# Editing an antibody Fv against a Pseudovibrio YdaS/YdaT antitoxin

The target was the YdaS/YdaT antitoxin of a Pseudovibrio toxin-antitoxin system, possibly a single domain of it.

Target sequence: MLRVMTDAKQVLQSLGREAVKSALGVKQSAIYAAEGKGVFPAAWFDALDNMGASQGVSVPRTLFNWKHASEDGEERRDDTPL

Starting Fv, numbered sequentially along each chain: VH: DVQLQESGPSLVKPSQTLSLTCSVTGDLSSVSLWSWIRKFPGNRLEYMGFVSNSGNPVYNPSLKSRISITRDTSKNQYYLDLNSVTTEDTATYYCANGDLDYWGQGTLVTVSA VL: DIVLTQSPATLSVTPGNSVSLSCRASQSIRNFLHWYQQKSHESPRLLIKYADERESGIPSRFSGSGSGTDFTLSINSVETEDFGMYFCQQDYIQPDTFGGGTKLEIK

Structure prediction before any mutation:
């Protein structure tokens, strides 16, 4: 049975901040920025989902900042550090 | 502790590719990202990009069509290729880890006809 | 791109006096502001990370403050080995950017 996480801080604490940093291949600033925003970049989903599954943890999709193309073609950029 | 050292040619002609190597020694277990930074005449610094140990690069958009950062983990070497250089690419080039707390000594590359 | 504006461009000081160096960001970068020292013919050296966290091995006379857009590096009782260039750097919004530097020189 998977434990379901409720916020970004809990995910980082459960998976381990250094383990997440290493698995993602990102700078420490990227980890701190995501924690401070309470949301992960969408690009991190596969890595965090896989880490969660290997540890019996479910990382909800609602914790990710998914890009959505608007009908007028505007694109939002994720400003979280890489 | 980690030591980084840049190597490569000091003179490159316009339109050619600037190719540099970063050789890394020491305790690599805590370092997963490898960056390139350059300093132009006049003390302007530019972050060029990084590559991860898995080989995934992130580039400064200002360079994205010209830059390639790659790695060879069997040699503990990281590479910079900058295509189609002009004299404006004359700079001292540094390699560093991702969090920029370990830097190489720097190597001056002059682009001149 | 985030523009980091450092002032003054040059700061002349007599050893033993204290100085403050300014770095201003074109938009909020929270506390993701880092300070480096670079002496002639050397590589940059990280002094302060995340606005106010002194890097290991950095003398306590160096301190940082600020958040958002206005940041300060302070050097209490400047020593002769402190002369050189000082750069701020942000890594909150890609691409990472550096300030134009402040040259600290002997008066």
């Amino acid at each position: 049975m998977l434990r379901v996480m409720t916020d970004a801080k809990q995910v980082l604490q459960s998976l381990g901040r250094e383990a997440v940093k290493s698995a993602l291949g990102v700078k420490q600033s990227a980890i701190y920025a995501a924690e401070g925003k309470g949301v992960f970049p969408a690009a991190w989903f596969d890595a965090l989902d896989n880490m969660g599954a290997s540890q019996g943890v479910s990382v909800p999709r609602t914790l990710f900042n998914w890009k959505h193309a608007s009908e007028d073609g505007e694109e939002r950029r994720d400003d979280t550090p890489l | 502790d980690v030591q980084l050292q840049e190597s490569g040619p000091s003179l490159v002609k316009p339109s050619q590719t600037l190719s540099l190597t970063c050789s890394v020694t020491g305790d690599l277990s805590s370092v997963s990202l490898w960056s390139w930074i350059r300093k132009f005449p006049g003390n302007r610094l530019e972050y060029m990009g990084f590559v991860s140990n898995s080989g995934n690069p992130v580039y400064n958009p200002s360079l994205k069509s010209r830059i390639s950062i790659t790695r060879d983990t069997s040699k503990n070497q990281y590479y910079l290729d900058l295509n189609s250089v002009t004299t404006e690419d004359t700079a001292t080039y540094y390699c560093a880890n991702g969090d920029l707390d370990y830097w190489g000594q720097g190597t001056l590359v002059t682009v001149s006809a | 791109d985030i523009v980091l504006t450092q002032s003054p461009a040059t700061l002349s000081v007599t050893p033993g006096n204290s100085v403050s160096l300014s770095c201003r960001a074109s938009q909020s970068i929270r506390n993701f502001l880092h300070w480096y020292q670079q002496k002639s013919h050397e590589s940059p050296r990280l002094l302060i990370k995340y606005a106010d966290e002194r890097e290991s091995g950095i003398p306590s006379r160096f301190s940082g403050s600020g958040s958002g857009t206005d940041f300060t590096l302070s050097i209490n009782s400047v020593e002769t080995e402190d002369f050189g260039m000082y750069f701020c750097q942000q890594d909150y919004i890609q691409p990472d950017t550096f300030g134009g530097g402040t040259k600290l020189e002997i008066k």

All structures and changes in binding described here were predicted by computation, and none was checked by experiment.

## Round 1: heavy S32→W

Heavy S32→W, in CDR-H1, made the modelled interface deteriorate sharply. The serine had only grazed target S22, and with tryptophan in its place no reliable pose emerged. The largest side chain may simply not have fitted at this edge of the site. The starting design remained the incumbent.

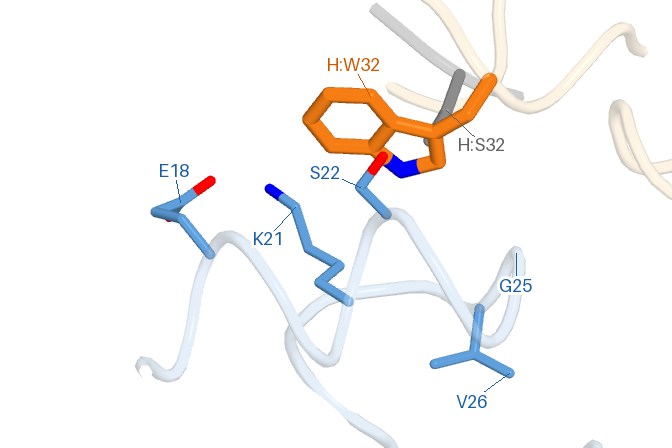
Heavy S32→W near target E18, K21, S22, G25 and V26, with the old side chain in gray, the new one in orange and target residues in blue. These views use one predicted model apiece and draw its polar contacts as dashes; the text goes by what most predictions agree on, which may be fewer bonds.

## Round 2: light F32→T

With light F32→T, in CDR-L1, predicted affinity decreased. Phenylalanine had rested against S29, Y32 and A33 on a target helix, whereas threonine merely brushed Y32. The pose shifted, and light Y50 lost its hydrogen bond to target S29. The backbone of heavy G98 gained one to target K27, but heavy D99 came close to the like charge of target E18.

A small, polar side chain probably covered too little of the helix. The edit was dropped.

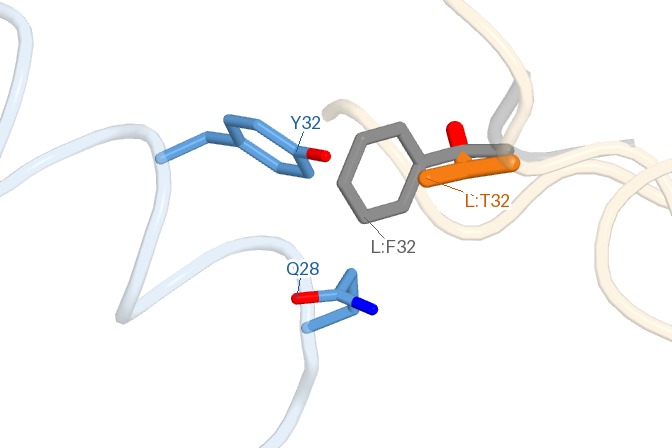
Light F32→T with target Q28 and Y32, the old binder superimposed on the new pose.

## Round 3: light I93→L

The CDR-L3 edit light I93→L underperformed in silico. Neither isomer made a lasting contact with the target, although light Y50 again lost its hydrogen bond to target S29. The contacts offered no clear explanation, and any effect may have come indirectly, through the shape of the loop. Isoleucine stayed.

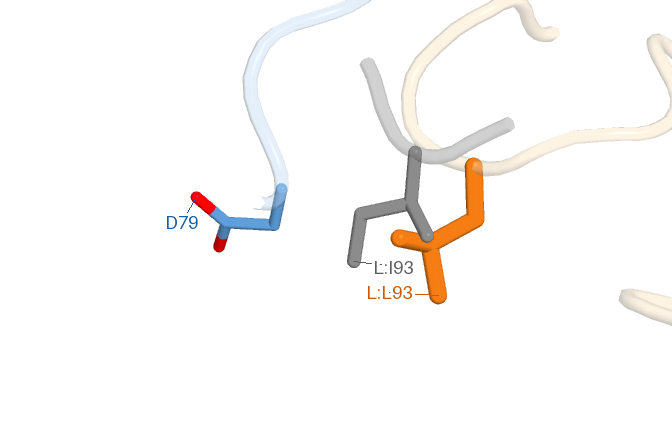
Light I93→L, shown with target D79.

## Round 4: light D91→E

Light D91→E was expected to give a much weaker binder. From CDR-L3, the aspartate had formed a salt bridge with target K27 and a hydrogen bond with target S29. The glutamate variant could not be placed on the target with confidence.

Since the charge was unchanged, reach was the likely problem: an extra methylene could carry the carboxylate past the spot where it met both partners. The incumbent stood.

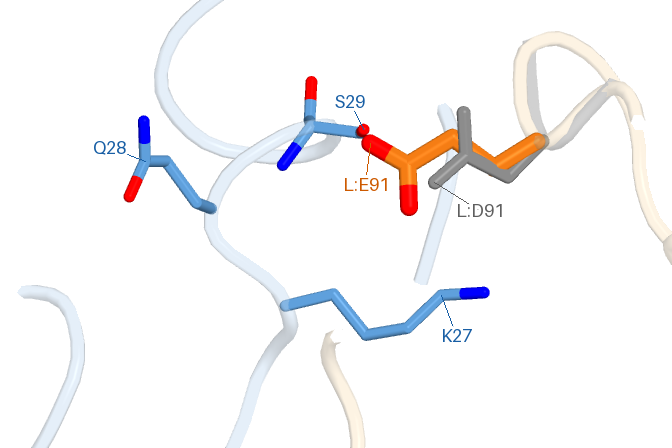
Light D91→E with target K27, Q28 and S29, the variant overlaid on the earlier design's pose.

## Round 5: heavy G98→S

The modelled interaction got weaker with heavy G98→S, in CDR-H3. Glycine had lightly touched target K27, and serine pressed against it more fully as the pose moved. Heavy S32 gained a hydrogen bond to target E18 and contact with S22, and heavy D99 settled against target Q28. Meanwhile, light Y50 lost its packing on target Q28 and its hydrogen bond to S29.

Even a small side chain here may have nudged the Fv into a poorer overall fit, despite the new contacts. Glycine was retained.

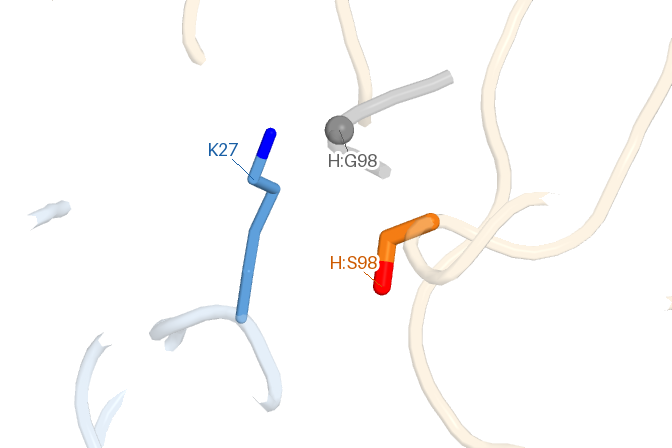
Heavy G98→S beside target K27.

## Round 6: heavy D99→H

Predicted affinity fell steeply with heavy D99→H. This CDR-H3 aspartate had paired with target K21 in a salt bridge and hydrogen-bonded to the backbone of target Q28. Histidine left the complex without a dependable pose. Bulkier and mostly neutral, it presumably could not stand in for a carboxylate next to a lysine, and it was not carried forward.

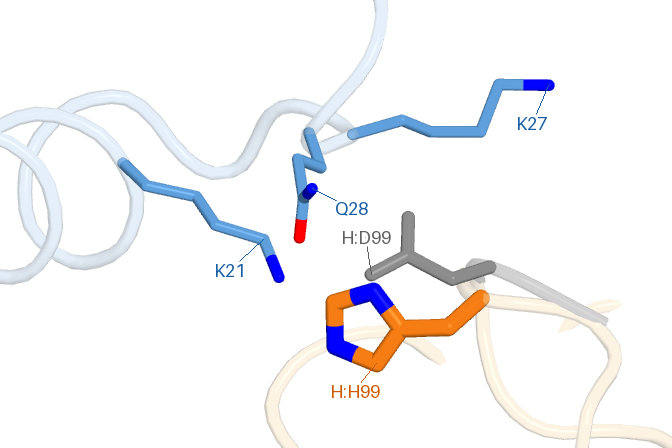
Heavy D99→H with target K21, K27 and Q28, the variant placed on the earlier design's pose.

## Round 7: light Y50→F

Light Y50→F, in CDR-L2, improved the modelled interface. Tyrosine had lain against target Q28, S29 and Y32 while hydrogen-bonding to the side chain and backbone of S29. Phenylalanine gave up that bonding but kept the packing. Nearby, light K49 formed a hydrogen bond with target Q28, and light E53 with target Y32. Heavy S32 also took over from heavy L33 in contacting target G25.

The ring appears to have mattered more than its hydroxyl. A buried polar group must repay the cost of leaving water, and removing this one may also have let its neighbors find better positions. This variant became the incumbent.

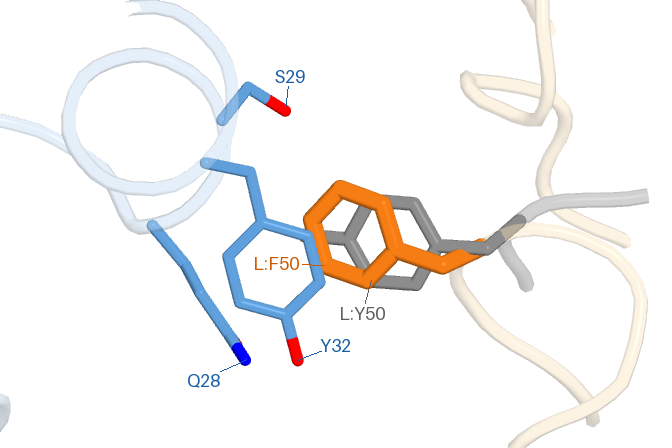
Light Y50→F against target Q28, S29 and Y32.

## Round 8: heavy D99→T

On the new incumbent, heavy D99→T underperformed badly in silico. No trustworthy pose replaced the one in which aspartate engaged target K21 and the Q28 backbone. Threonine is compact and can hydrogen-bond, but it has no charge. Together with the histidine result, this suggested that the position depended on its carboxylate, and D99 was kept.

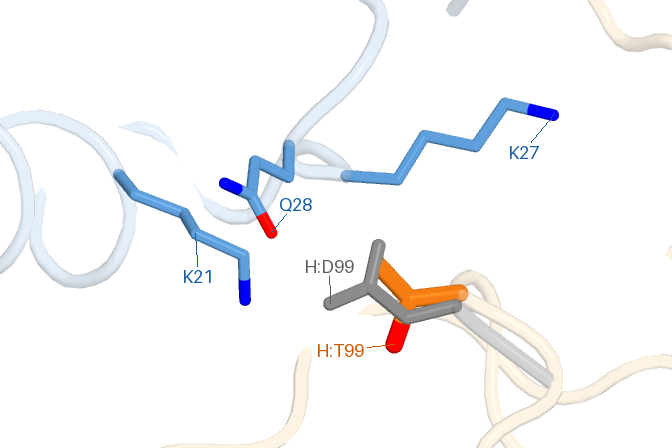
Heavy D99→T with target K21, K27 and Q28, the variant superimposed on the earlier design's pose.

## Round 9: light F32→S

Light F32→S yielded what was expected to be a weaker binder. In the incumbent, phenylalanine covered target S29, Y32, A33 and P81, while serine made only a glancing contact with S29. Light R30 came to rest on target G36 and light Y92 on target A33, but light K49 lost its hydrogen bond to target Q28.

As with threonine, the likely cost was trading a hydrophobic surface for a small polar one. The edit was discarded.

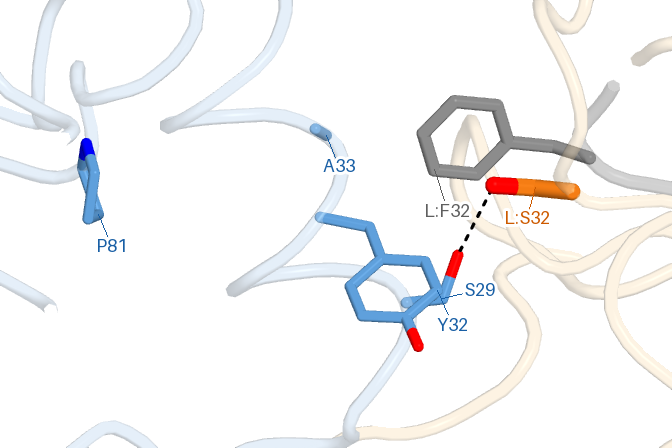
Light F32→S with target S29, Y32, A33 and P81.

## Round 10: heavy L33→R

The modelled interface deteriorated severely with heavy L33→R, in CDR-H1. Leucine had nestled against V26 and K27 in a target loop, and the arginine variant found no convincing pose. The edit put a long, positively charged side chain next to a lysine, so repulsion and the loss of nonpolar packing were both plausible causes. Leucine remained.

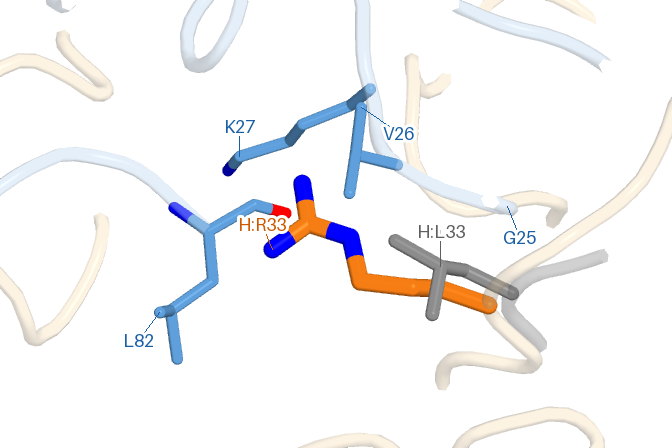
Heavy L33→R with target G25, V26, K27 and L82, the variant overlaid on the earlier design's pose.

## Round 11: light I93→T

Light I93→T left predicted affinity essentially unchanged. Isoleucine had no consistent partner, and threonine added only a faint contact with target D79. The position apparently tolerated a polar side chain without benefiting from it, so the incumbent held its place.

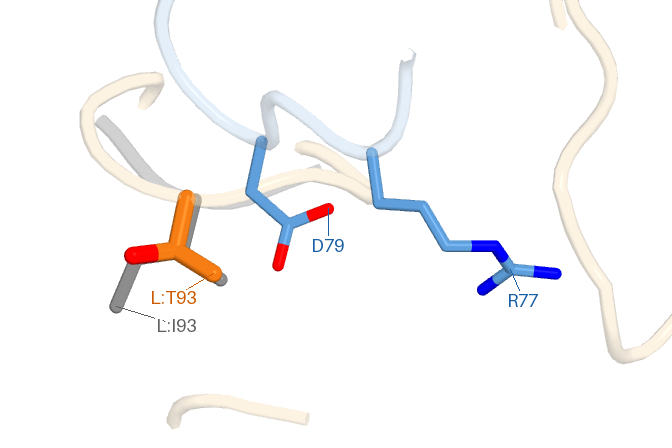
Light I93→T, shown with target R77 and D79.

## Round 12: light I93→V

In silico, light I93→V performed about as well as the incumbent. Valine, like isoleucine, stayed out of regular contact with the target. Isoleucine, threonine and valine all branch at the beta carbon and leucine does not, which might hint at a preference of the loop, though leucine was tried on an earlier design. The edit was not adopted.

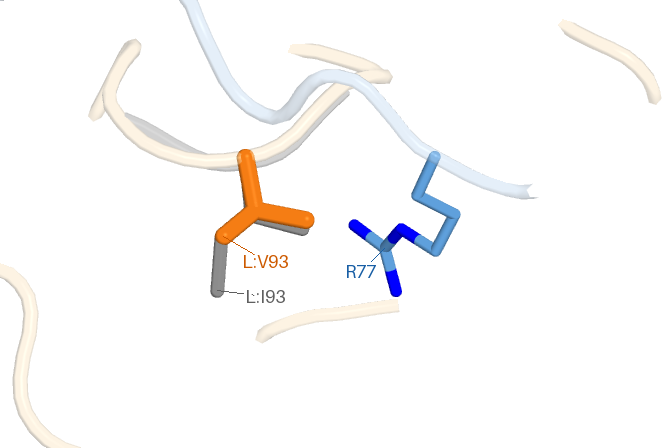
Light I93→V, shown with target R77.

## Round 13: light F32→I

With light F32→I, the modelled interaction got stronger. Where phenylalanine had spread over target S29, Y32, A33 and P81, isoleucine packed against Y32 alone. Elsewhere, light R30 gained a hydrogen bond to the backbone of target G36, light Y92 met target A33, and heavy F50 met target K27. The hydrogen bond between light K49 and target Q28 disappeared.

Isoleucine may have been large and hydrophobic enough to hold target Y32, which serine and threonine were not, yet compact enough to let the surrounding loops settle closer. This design, carrying light Y50→F as well, became the incumbent.

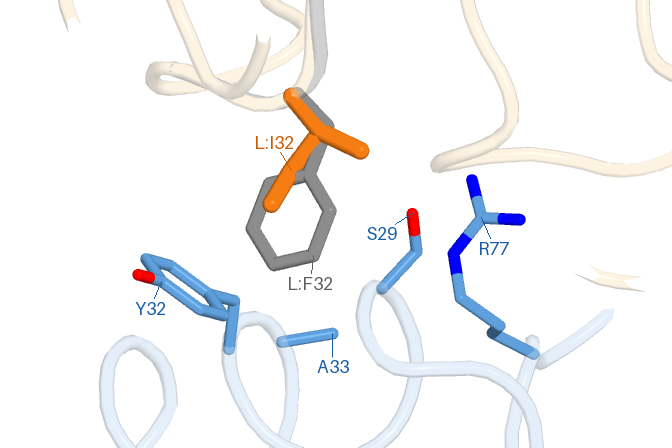
Light F32→I with target S29, Y32, A33 and R77, the old binder superimposed on the new pose.

## Round 14: light Y92→Q

Light Y92→Q, in CDR-L3, caused a large decrease in predicted affinity. Tyrosine had packed against target A33 and K37, whereas glutamine only skimmed A33, D79, T80 and P81. Light I32 lost its hold on target Y32, and light R30 moved its hydrogen bond from the target's G36 backbone to that of A33. Heavy L33 regained contact with target G25.

A flexible amide seemed a poor substitute for a broad ring, and the neighboring light-chain contacts may have relied on that ring too. The edit was rejected.

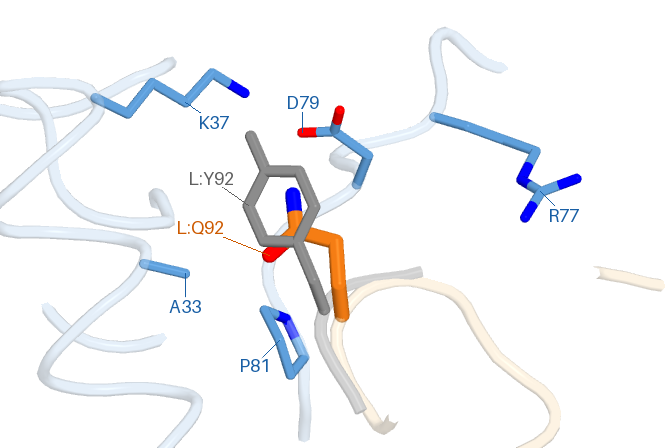
Light Y92→Q with target A33, K37, R77, D79 and P81.

## Round 15: light Y92→H

Light Y92→H was expected to be a far weaker binder than the incumbent. The pose shifted, and the tyrosine's packing on target A33 and K37 gave way to marginal contacts with A33 and R76. Histidine kept a ring, but a smaller and more polar one. Like glutamine, it probably lacked the surface to span this stretch of helix, and tyrosine stayed.

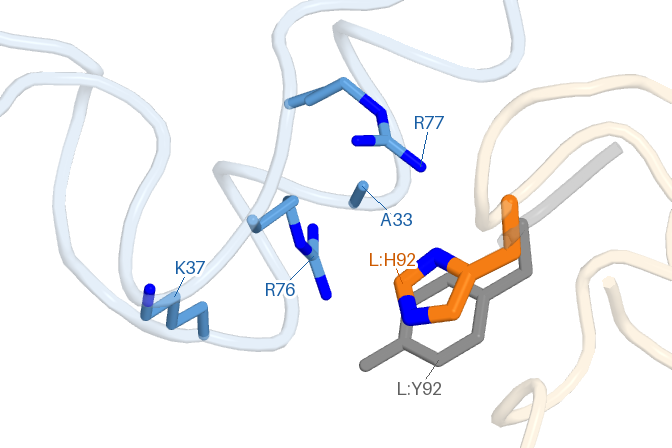
Light Y92→H with target A33, K37, R76 and R77.

## The resulting design

The best design overall came from round 13 and carried light F32→I/Y50→F. It outperformed the starting Fv by a wide margin in silico, although confidence in its predicted interface was only moderate.

Its sequence: VH: DVQLQESGPSLVKPSQTLSLTCSVTGDLSSVSLWSWIRKFPGNRLEYMGFVSNSGNPVYNPSLKSRISITRDTSKNQYYLDLNSVTTEDTATYYCANGDLDYWGQGTLVTVSA VL: DIVLTQSPATLSVTPGNSVSLSCRASQSIRNILHWYQQKSHESPRLLIKFADERESGIPSRFSGSGSGTDFTLSINSVETEDFGMYFCQQDYIQPDTFGGGTKLEIK

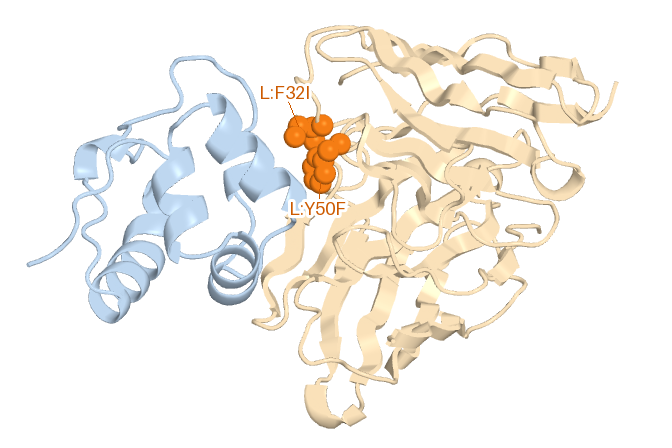
The whole final complex, with the target in pale blue, the binder in pale orange and side chains that differ from the start as orange spheres.

## What this target wants from a binder

Around target K21 and K27, the predictions favored acidic partners. Heavy D99 bridged to K21 and bonded to the Q28 backbone, while light D96, which was never edited, bridged to K27. Light D91 ended up hydrogen-bonded to target S29, and its short aspartate was strongly preferred to glutamate. Heavy L33 supplied nonpolar packing against target V26 and K27.

Along the target helix from Q28 to K37, the models favored well-sized hydrophobic and aromatic side chains: phenylalanine at light 50 over Q28, S29 and Y32, isoleucine at light 32 against Y32, and tyrosine at light 92 across A33 and K37. Light R30, H34 and E53 added hydrogen bonds around them, though these positions went untested.

The predictions argued against removing the charge at heavy 99, introducing a positive one at heavy 33, or enlarging heavy S32 to tryptophan or heavy G98 to serine. They also disfavored smaller, more polar residues at light 32 and 92. Light 93 offered no predicted gain, and leucine there was unfavorable.